# Mutations in a minibinder against a fungal inhibitor I9 domain

The target was the inhibitor I9 domain of subtilisin-like protease CPC735_047380 from *Coccidioides posadasii*.

Target sequence: SYVVVMNDGLSGLDFESHVKSMAKVQKANALKRDFDNTADGVKFKYNINGWQAYSGKFDNKTIQSILDDPRVNYIEPQRTFR

Starting binder: MSEREKRILRNLVRYIKENILEYMKAPPPPISKPGPPSHVVMEFERYDIGVFYDIKNREVLIEQAKGKLSDEVVRELKRRLEQQL

The two are predicted to dock like this:
Amino acid sequence: SYVVVMNDGLSGLDFESHVKSMAKVQKANALKRDFDNTADGVKFKYNINGWQAYSGKFDNKTIQSILDDPRVNYIEPQRTFR
Amino acid sequence: MSEREKRILRNLVRYIKENILEYMKAPPPPISKPGPPSHVVMEFERYDIGVFYDIKNREVLIEQAKGKLSDEVVRELKRRLEQQL
């Protein structure tokens, strides 16, 4: 899993647009993997005091697409706890 | 708050706090930005929650996927974590 952290000052529309685009990219990539899953990858969205981020399970191709978007600040591996 | 909910709250406060503190001792490096993290984000599968901690402001936010915890438990969880972190 990963947490994708957006640049400061991004509008809510830009945030939602980016998340939707990456969800579509992940879904398309997942379908190429012989029904591994059909989920869009996104789990949680965070908009906290101007800090915008989202978490999910994304393959390496999707991660490259995310990093190519100039609105993305950085990506962090997510630890999942039981 | 029920006795079951009180027990869940105590366990979650301890568990989440311990994991946040451990993360801050040895955070993994971010993929595209060097330096110490300003935030901690953790997901806890048993209760289907995402926990966000703003290190500078010492603020905790709780996100739920399916609403397994009552609003009262979530509010108290946030309060206790903010006081103990």

All structures and binding effects described here were computed and await experimental confirmation.

## 1. K33A and F44V

In the starting binder, the first baseline, Lys33 lay against target Tyr74 and Phe44 against target Phe81. Predicted affinity following K33A and F44V was maintained. The candidate could not be placed reliably, leaving its contacts unknown, and neither mutation was kept.

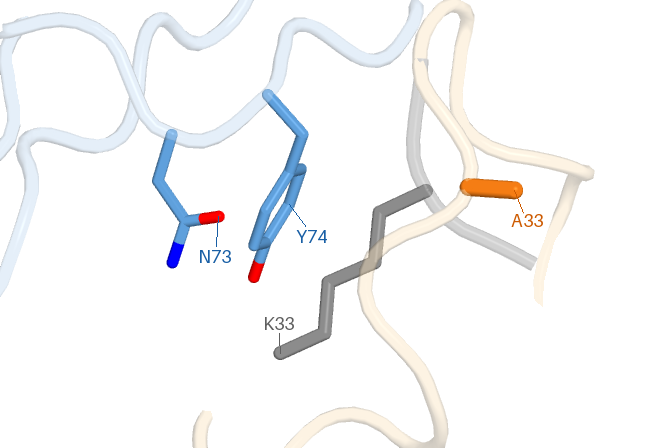
K33A beside target Asn73 and Tyr74, with the old side chain gray, the new one orange and target residues blue. Each close-up shows one of several predicted models, with close polar atoms joined by dashes; only those that persist from model to model count as bonds in the text.

## 2. S32I and L61N

Binder Ser32 contacted target Asn73 and Tyr74, and binder Leu61 touched target Ile48. With S32I and L61N, modelled binding held steady. Ile32 met target Tyr2, Ile63, Leu67 and Ile75, while Asn61 still reached Ile48. The added hydrophobic contact brought no evident net benefit, and the baseline stood.

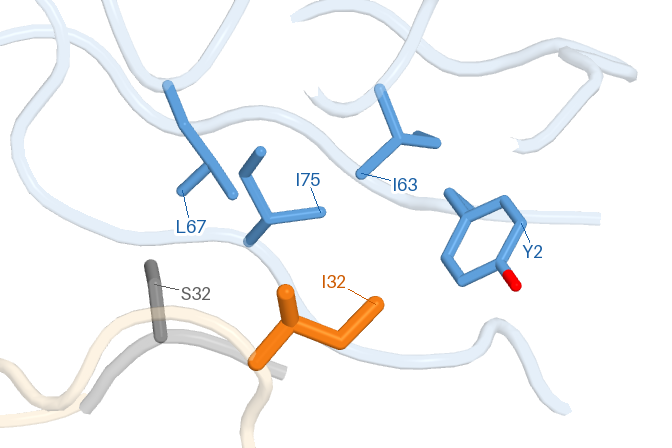
S32I among target Tyr2, Ile63, Leu67 and Ile75, with the old binder superposed on the new pose.

## 3. H39Y and A65L

Binder His39 hydrogen-bonded to target Trp51, and binder Ala65 touched target Phe44. Computed binding under H39Y and A65L was preserved. Tyr39 touched Trp51 without the bond, and Leu65 additionally reached target Lys43, possibly offsetting that loss. Neither was retained.

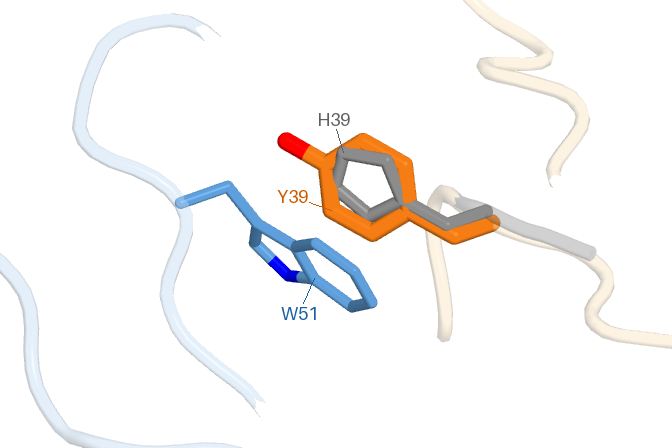
H39Y beside target Trp51.

## 4. Y15I and A65F

Binder Tyr15 and Ala65 rested on target Phe81 and Phe44, respectively. Following Y15I and A65F, predicted affinity matched the baseline, which remained in place. Both contacts persisted and Phe65 added target Tyr46, suggesting that bulk was accommodated there without being needed.

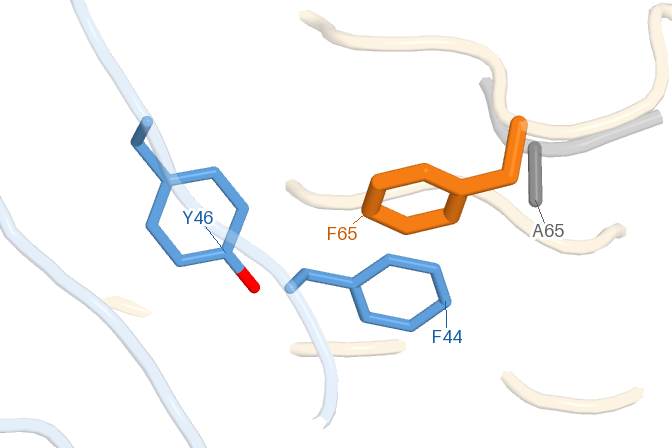
A65F near target Phe44 and Tyr46, with the old binder superposed on the new pose.

## 5. S32R and F52V

Binder loop residue Ser32 hydrogen-bonded to the target Asn73 backbone, while strand residue Phe52 covered target Tyr46, Ile48 and Trp51. With S32R and F52V, predicted binding improved greatly, and this candidate became the baseline. Arg32 lay against target Leu67, and Val52 retained Tyr46 and Trp51. Binder Leu61 also reached target Tyr46, so valine, which is smaller and favors strands, may have eased the fit. Neither mutation was tested alone.

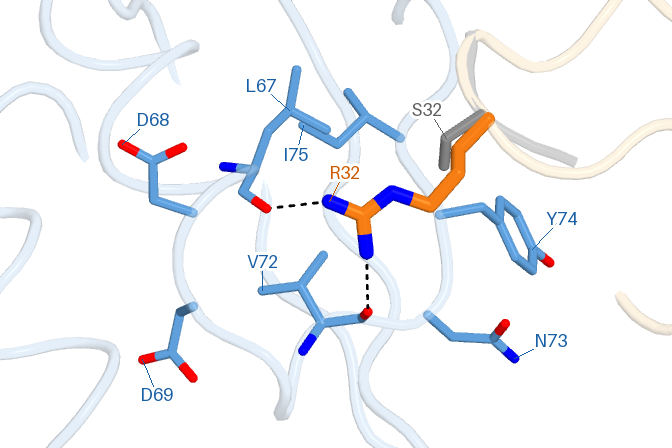
S32R near target Leu67, Asn73 and Tyr74.

## 6. P30R and E59Q

Binder Pro30 had no stable partner in the new baseline, and Glu59 contacted target Ile48 and Asn49. Modelled binding under P30R and E59Q was greatly improved, and both were carried forward. Arg30 hydrogen-bonded to target Tyr74 and formed a salt bridge with target Glu76, while Gln59 kept a hydrogen bond to Asn49. The long, cationic side chain plausibly suited this aromatic and acidic patch, although its contribution was not isolated.

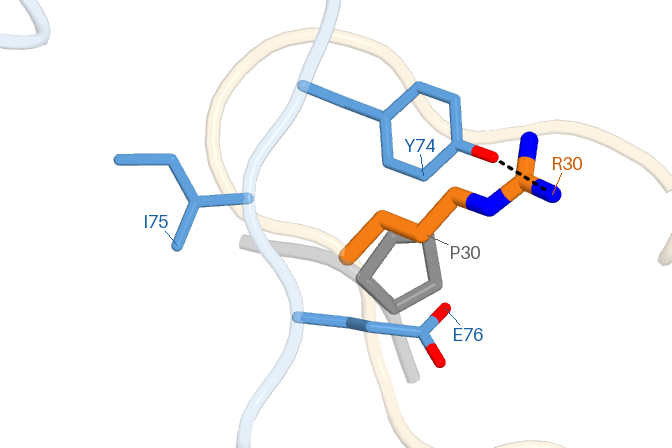
P30R beside target Tyr74, Ile75 and Glu76.

## 7. I31M and R46D

Binder Ile31 touched target Leu67 and paired with the target Ile75 backbone; binder Arg46 grazed target Arg82. Expected affinity following I31M and R46D was unchanged, as was the baseline. Met31 reproduced the isoleucine contacts. Asp46 formed a salt bridge with Arg82, perhaps too exposed to help.

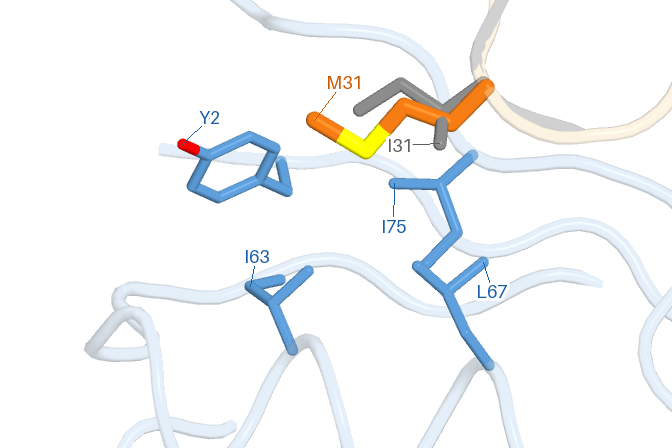
I31M among target Tyr2, Ile63, Leu67 and Ile75.

## 8. R30L and I49Y

Binder Arg30 engaged target Tyr74 and Glu76, while binder Ile49 brushed target Phe44. With R30L and I49Y, computed binding held steady, and neither was kept. Tyr49 remained peripheral. Leu30 still lay against both of arginine's partners, suggesting that packing could suffice without the salt bridge.

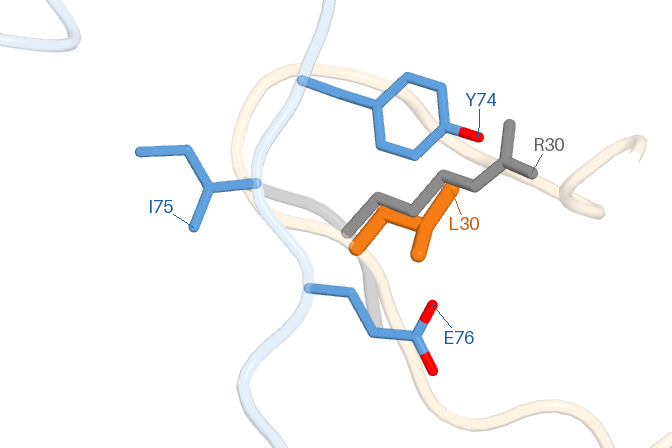
R30L beside target Tyr74, Ile75 and Glu76.

## 9. I31E and F44V

Binder Ile31 touched target Leu67 and Ile75, and binder Phe44 met target Phe81. Predicted binding under I31E and F44V was preserved, leaving the baseline in place. Val44 scarcely reached Phe81. Glu31 lost Leu67 but kept the backbone bond to Ile75, which may explain this position's tolerance.

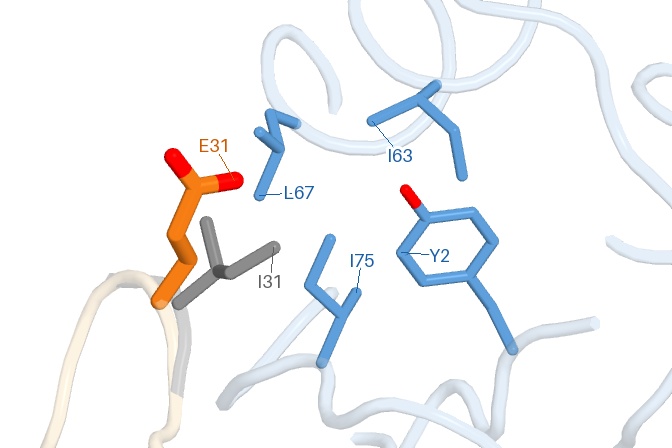
I31E near target Leu67 and Ile75.

## 10. R30M and R32G

Binder Arg30 engaged target Tyr74 and Glu76, while Arg32 in this baseline hydrogen-bonded to the target backbone at Leu67, Asp69 and Val72. Predicted affinity following R30M and R32G decreased, and both were discarded. Met30 kept only nonpolar contact, and Gly32 hardly met the target. Removing polar interactions at both positions together may have loosened the loop.

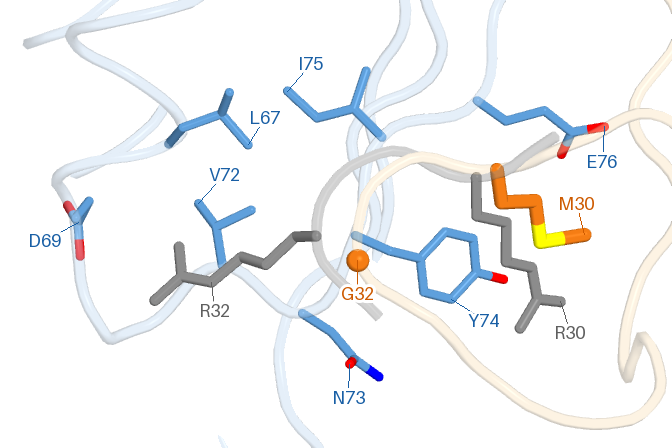
R32G and R30M near target Leu67, Asp69, Val72, Tyr74 and Glu76.

## 11. K33A and E45K

Binder Lys33 skimmed target Asn7, Asn73 and Tyr74; binder Glu45 touched target Thr80 and paired with the Phe81 backbone. With K33A and E45K, modelled binding held steady, and the baseline stood. Ala33 met Tyr74. Lys45 lost Thr80 but kept the backbone bond, which probably made the charge reversal tolerable.

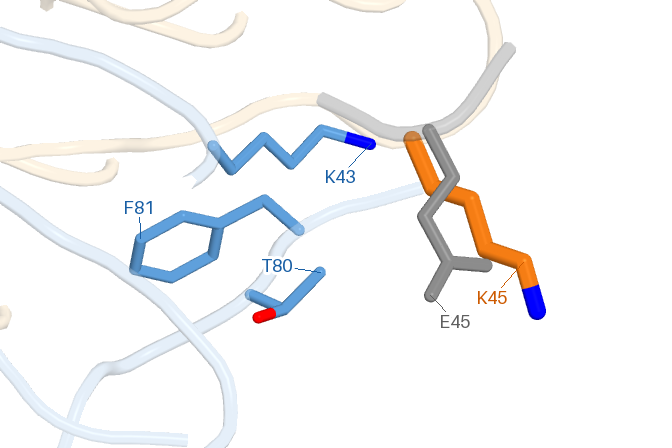
E45K near target Lys43, Thr80 and Phe81.

## 12. R46Y and D54N

Binder Arg46 grazed target Arg82, and binder Asp54 hydrogen-bonded to target Asn49. Computed binding under R46Y and D54N was severely impaired, and the candidate was dropped. Neither new residue held a stable contact, and the binder shifted, separating its Tyr15 and Asn19 from target Phe81. The Asp54 carboxylate may have anchored the pose, although R46Y could also have been responsible.

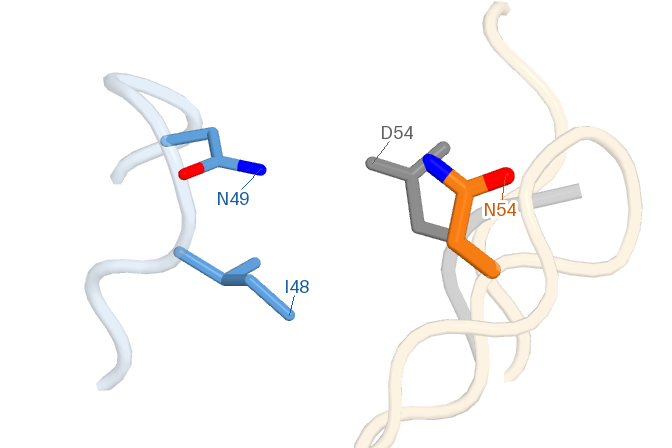
D54N beside target Ile48 and Asn49.

## 13. Y15L and I49Y

Binder Tyr15 rested on target Phe81, and binder Ile49 brushed target Phe44. Expected affinity following Y15L and I49Y was maintained; neither was adopted. Tyr49 stayed marginal and Leu15 made no lasting contact, suggesting that the ring at position 15 was dispensable.

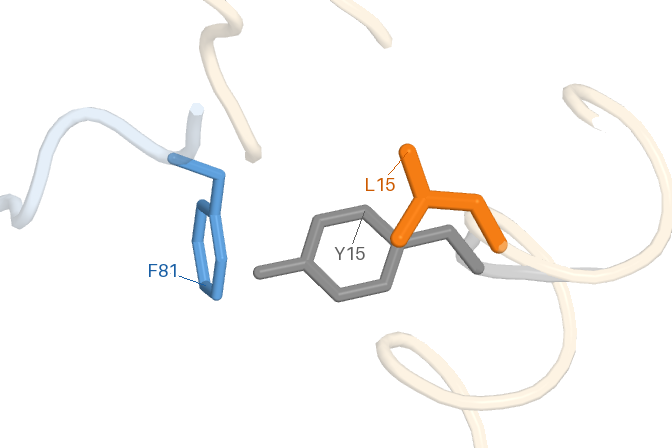
Y15L near target Phe81.

## 14. Y15M and A26N

Binder helix residue Tyr15 touched target Phe81, whereas loop residue Ala26 had no regular partner. With Y15M and A26N, predicted binding improved slightly, giving a new baseline. Met15 made no consistent contact, but target Arg79 now met binder Tyr23 and the backbones of binder Asn26 and Glu43. Glu43 also formed a salt bridge with target Lys43, so the benefit may have been indirect.

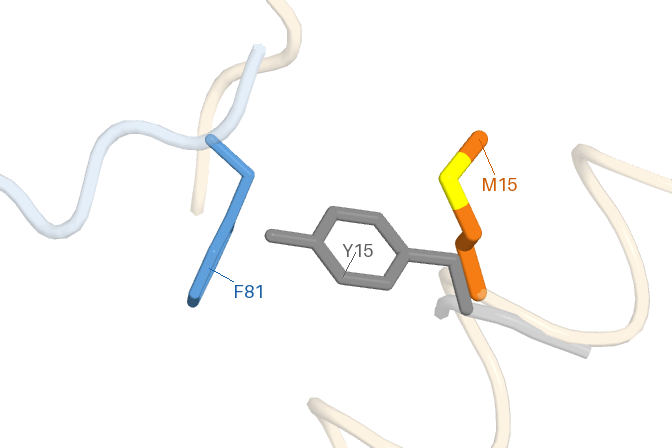
Y15M near target Phe81.

## 15. R30I and Q59S

Binder Arg30 engaged target Tyr74 and Glu76, and binder Gln59 hydrogen-bonded to target Asn49. Modelled binding under R30I and Q59S was severely impaired, and neither was kept. Ser59 retained its bond, but Ile30 touched only Tyr74. Unlike leucine and methionine, β-branched isoleucine missed Glu76, which may have mattered, though a cost from Q59S was not excluded.

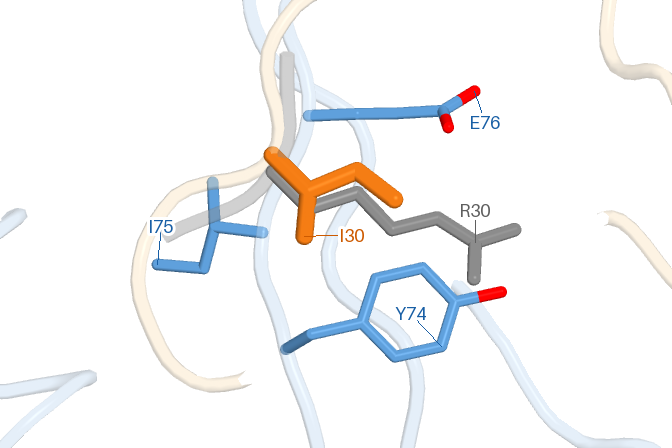
R30I beside target Tyr74, Ile75 and Glu76.

## 16. R32G and M42F

Binder Arg32 bonded to the target backbone at Leu67, Asp69 and Val72; binder Met42 touched target Phe81. Following R32G and M42F, computed affinity matched the baseline, which was retained. Gly32 lost those bonds, but Phe42 added target Arg79 and binder Lys33 paired with the target Asn73 backbone, possibly compensating.

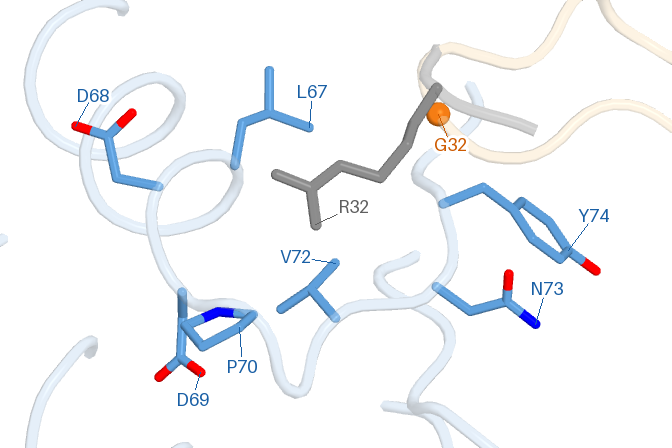
R32G near target Leu67, Asp69, Val72 and Asn73.

## 17. K33E and E45Y

Binder Lys33 skimmed target Asn73 and Tyr74, and binder Glu45 contacted target Thr80 and Phe81. With K33E and E45Y, predicted binding weakened, and the baseline stood. Glu33 touched Asn73, and Tyr45 preserved the glutamate's contacts. The cost may have arisen elsewhere, as binder Tyr23 and Asn26 released target Arg79 and binder Arg30 lost its salt bridge.

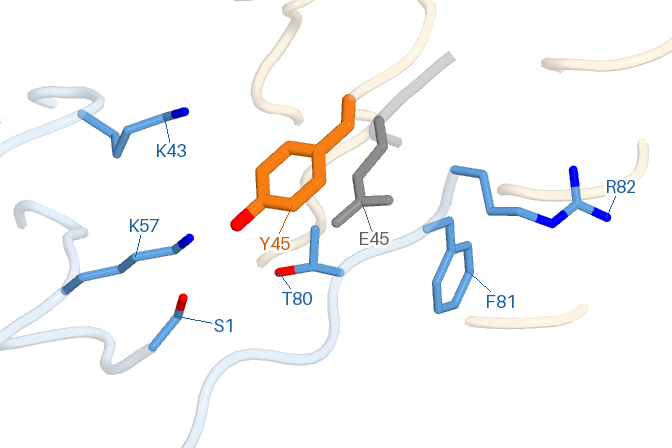
E45Y near target Thr80, Phe81 and Arg82.

## 18. H39F and E63W

Binder His39 hydrogen-bonded to target Trp51, and binder Glu63 lay across target Phe44 and Tyr46. Modelled binding under H39F and E63W was impaired, and both were discarded. Each new ring reached target Ile48, but Trp51 lost its hydrogen bond and its contact with binder Val41. The combined bulk may have disturbed the fit between the sheets.

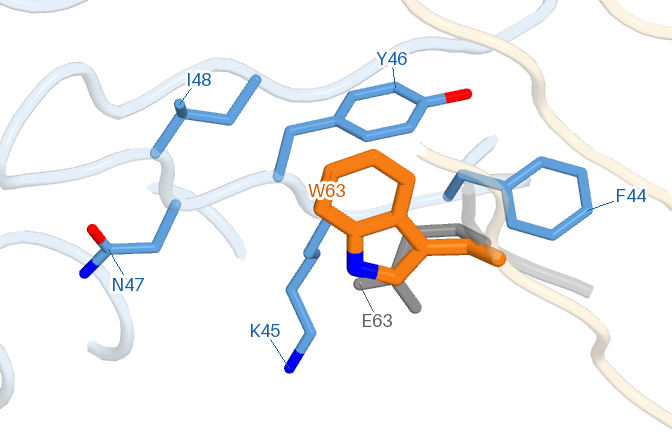
E63W beside target Phe44, Tyr46 and Ile48.

## 19. N19M and Y23E

Binder Asn19 touched target Phe81, and binder Tyr23 contacted target Glu76 and Arg79. Predicted affinity following N19M and Y23E was maintained; neither was adopted. Met19 kept Phe81, while Glu23 gave up Glu76 for a salt bridge with Arg79, apparently an even exchange.

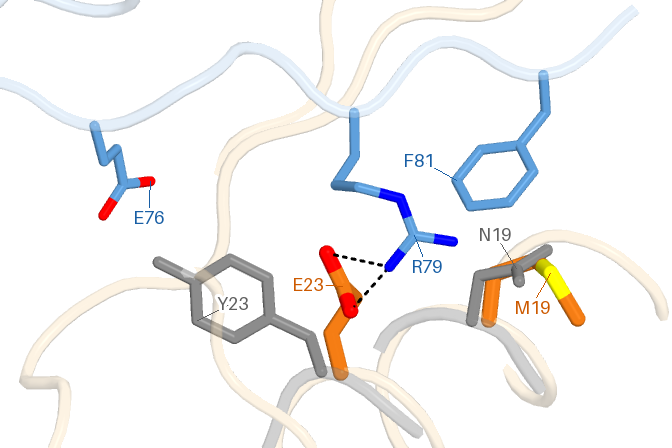
Y23E and N19M near target Glu76, Arg79 and Phe81.

## Final design and target preferences

Candidate 14 was the best overall, carrying Y15M, A26N, P30R, S32R, F52V and E59Q. It was predicted to bind far better than the starting binder.

Final sequence: MSEREKRILRNLVRMIKENILEYMKNPPPRIRKPGPPSHVVMEFERYDIGVVYDIKNRQVLIEQAKGKLSDEVVRELKRRLEQQL

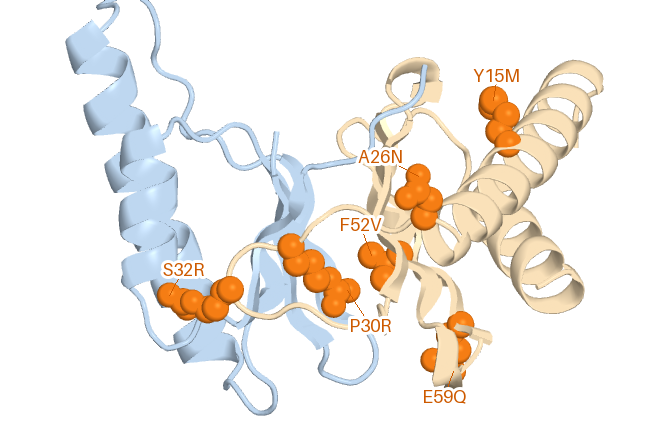
The final complex, with the target pale blue, the binder pale orange and mutated side chains as orange spheres.

The predictions favored a binder loop running along target Leu67 to Glu76. Arginine at binder positions 30 and 32 accompanied the large gains, reaching target Tyr74 and Glu76 and the backbone around target Asp69, respectively. Each was replaceable in some pairing, and no mutation was assessed alone. Binder positions 31 and 45 supplied backbone hydrogen bonds that survived changes of side chain.

Against target Phe44, Tyr46, Ile48 and Trp51, the models favored modest aliphatic binder residues (Val41, Val52 and Leu61) alongside His39; larger residues at 39, 63 or 65 brought no gain. They also favored polar binder Asp54 and Gln59 facing target Asn49, and nonpolar contact with target Phe81 beside the backbone pairing of binder Glu43.

The predictions argued most strongly against R46Y with D54N and R30I with Q59S. They also disfavored removing both loop arginines at 30 and 32, combining K33E with E45Y, and combining H39F with E63W.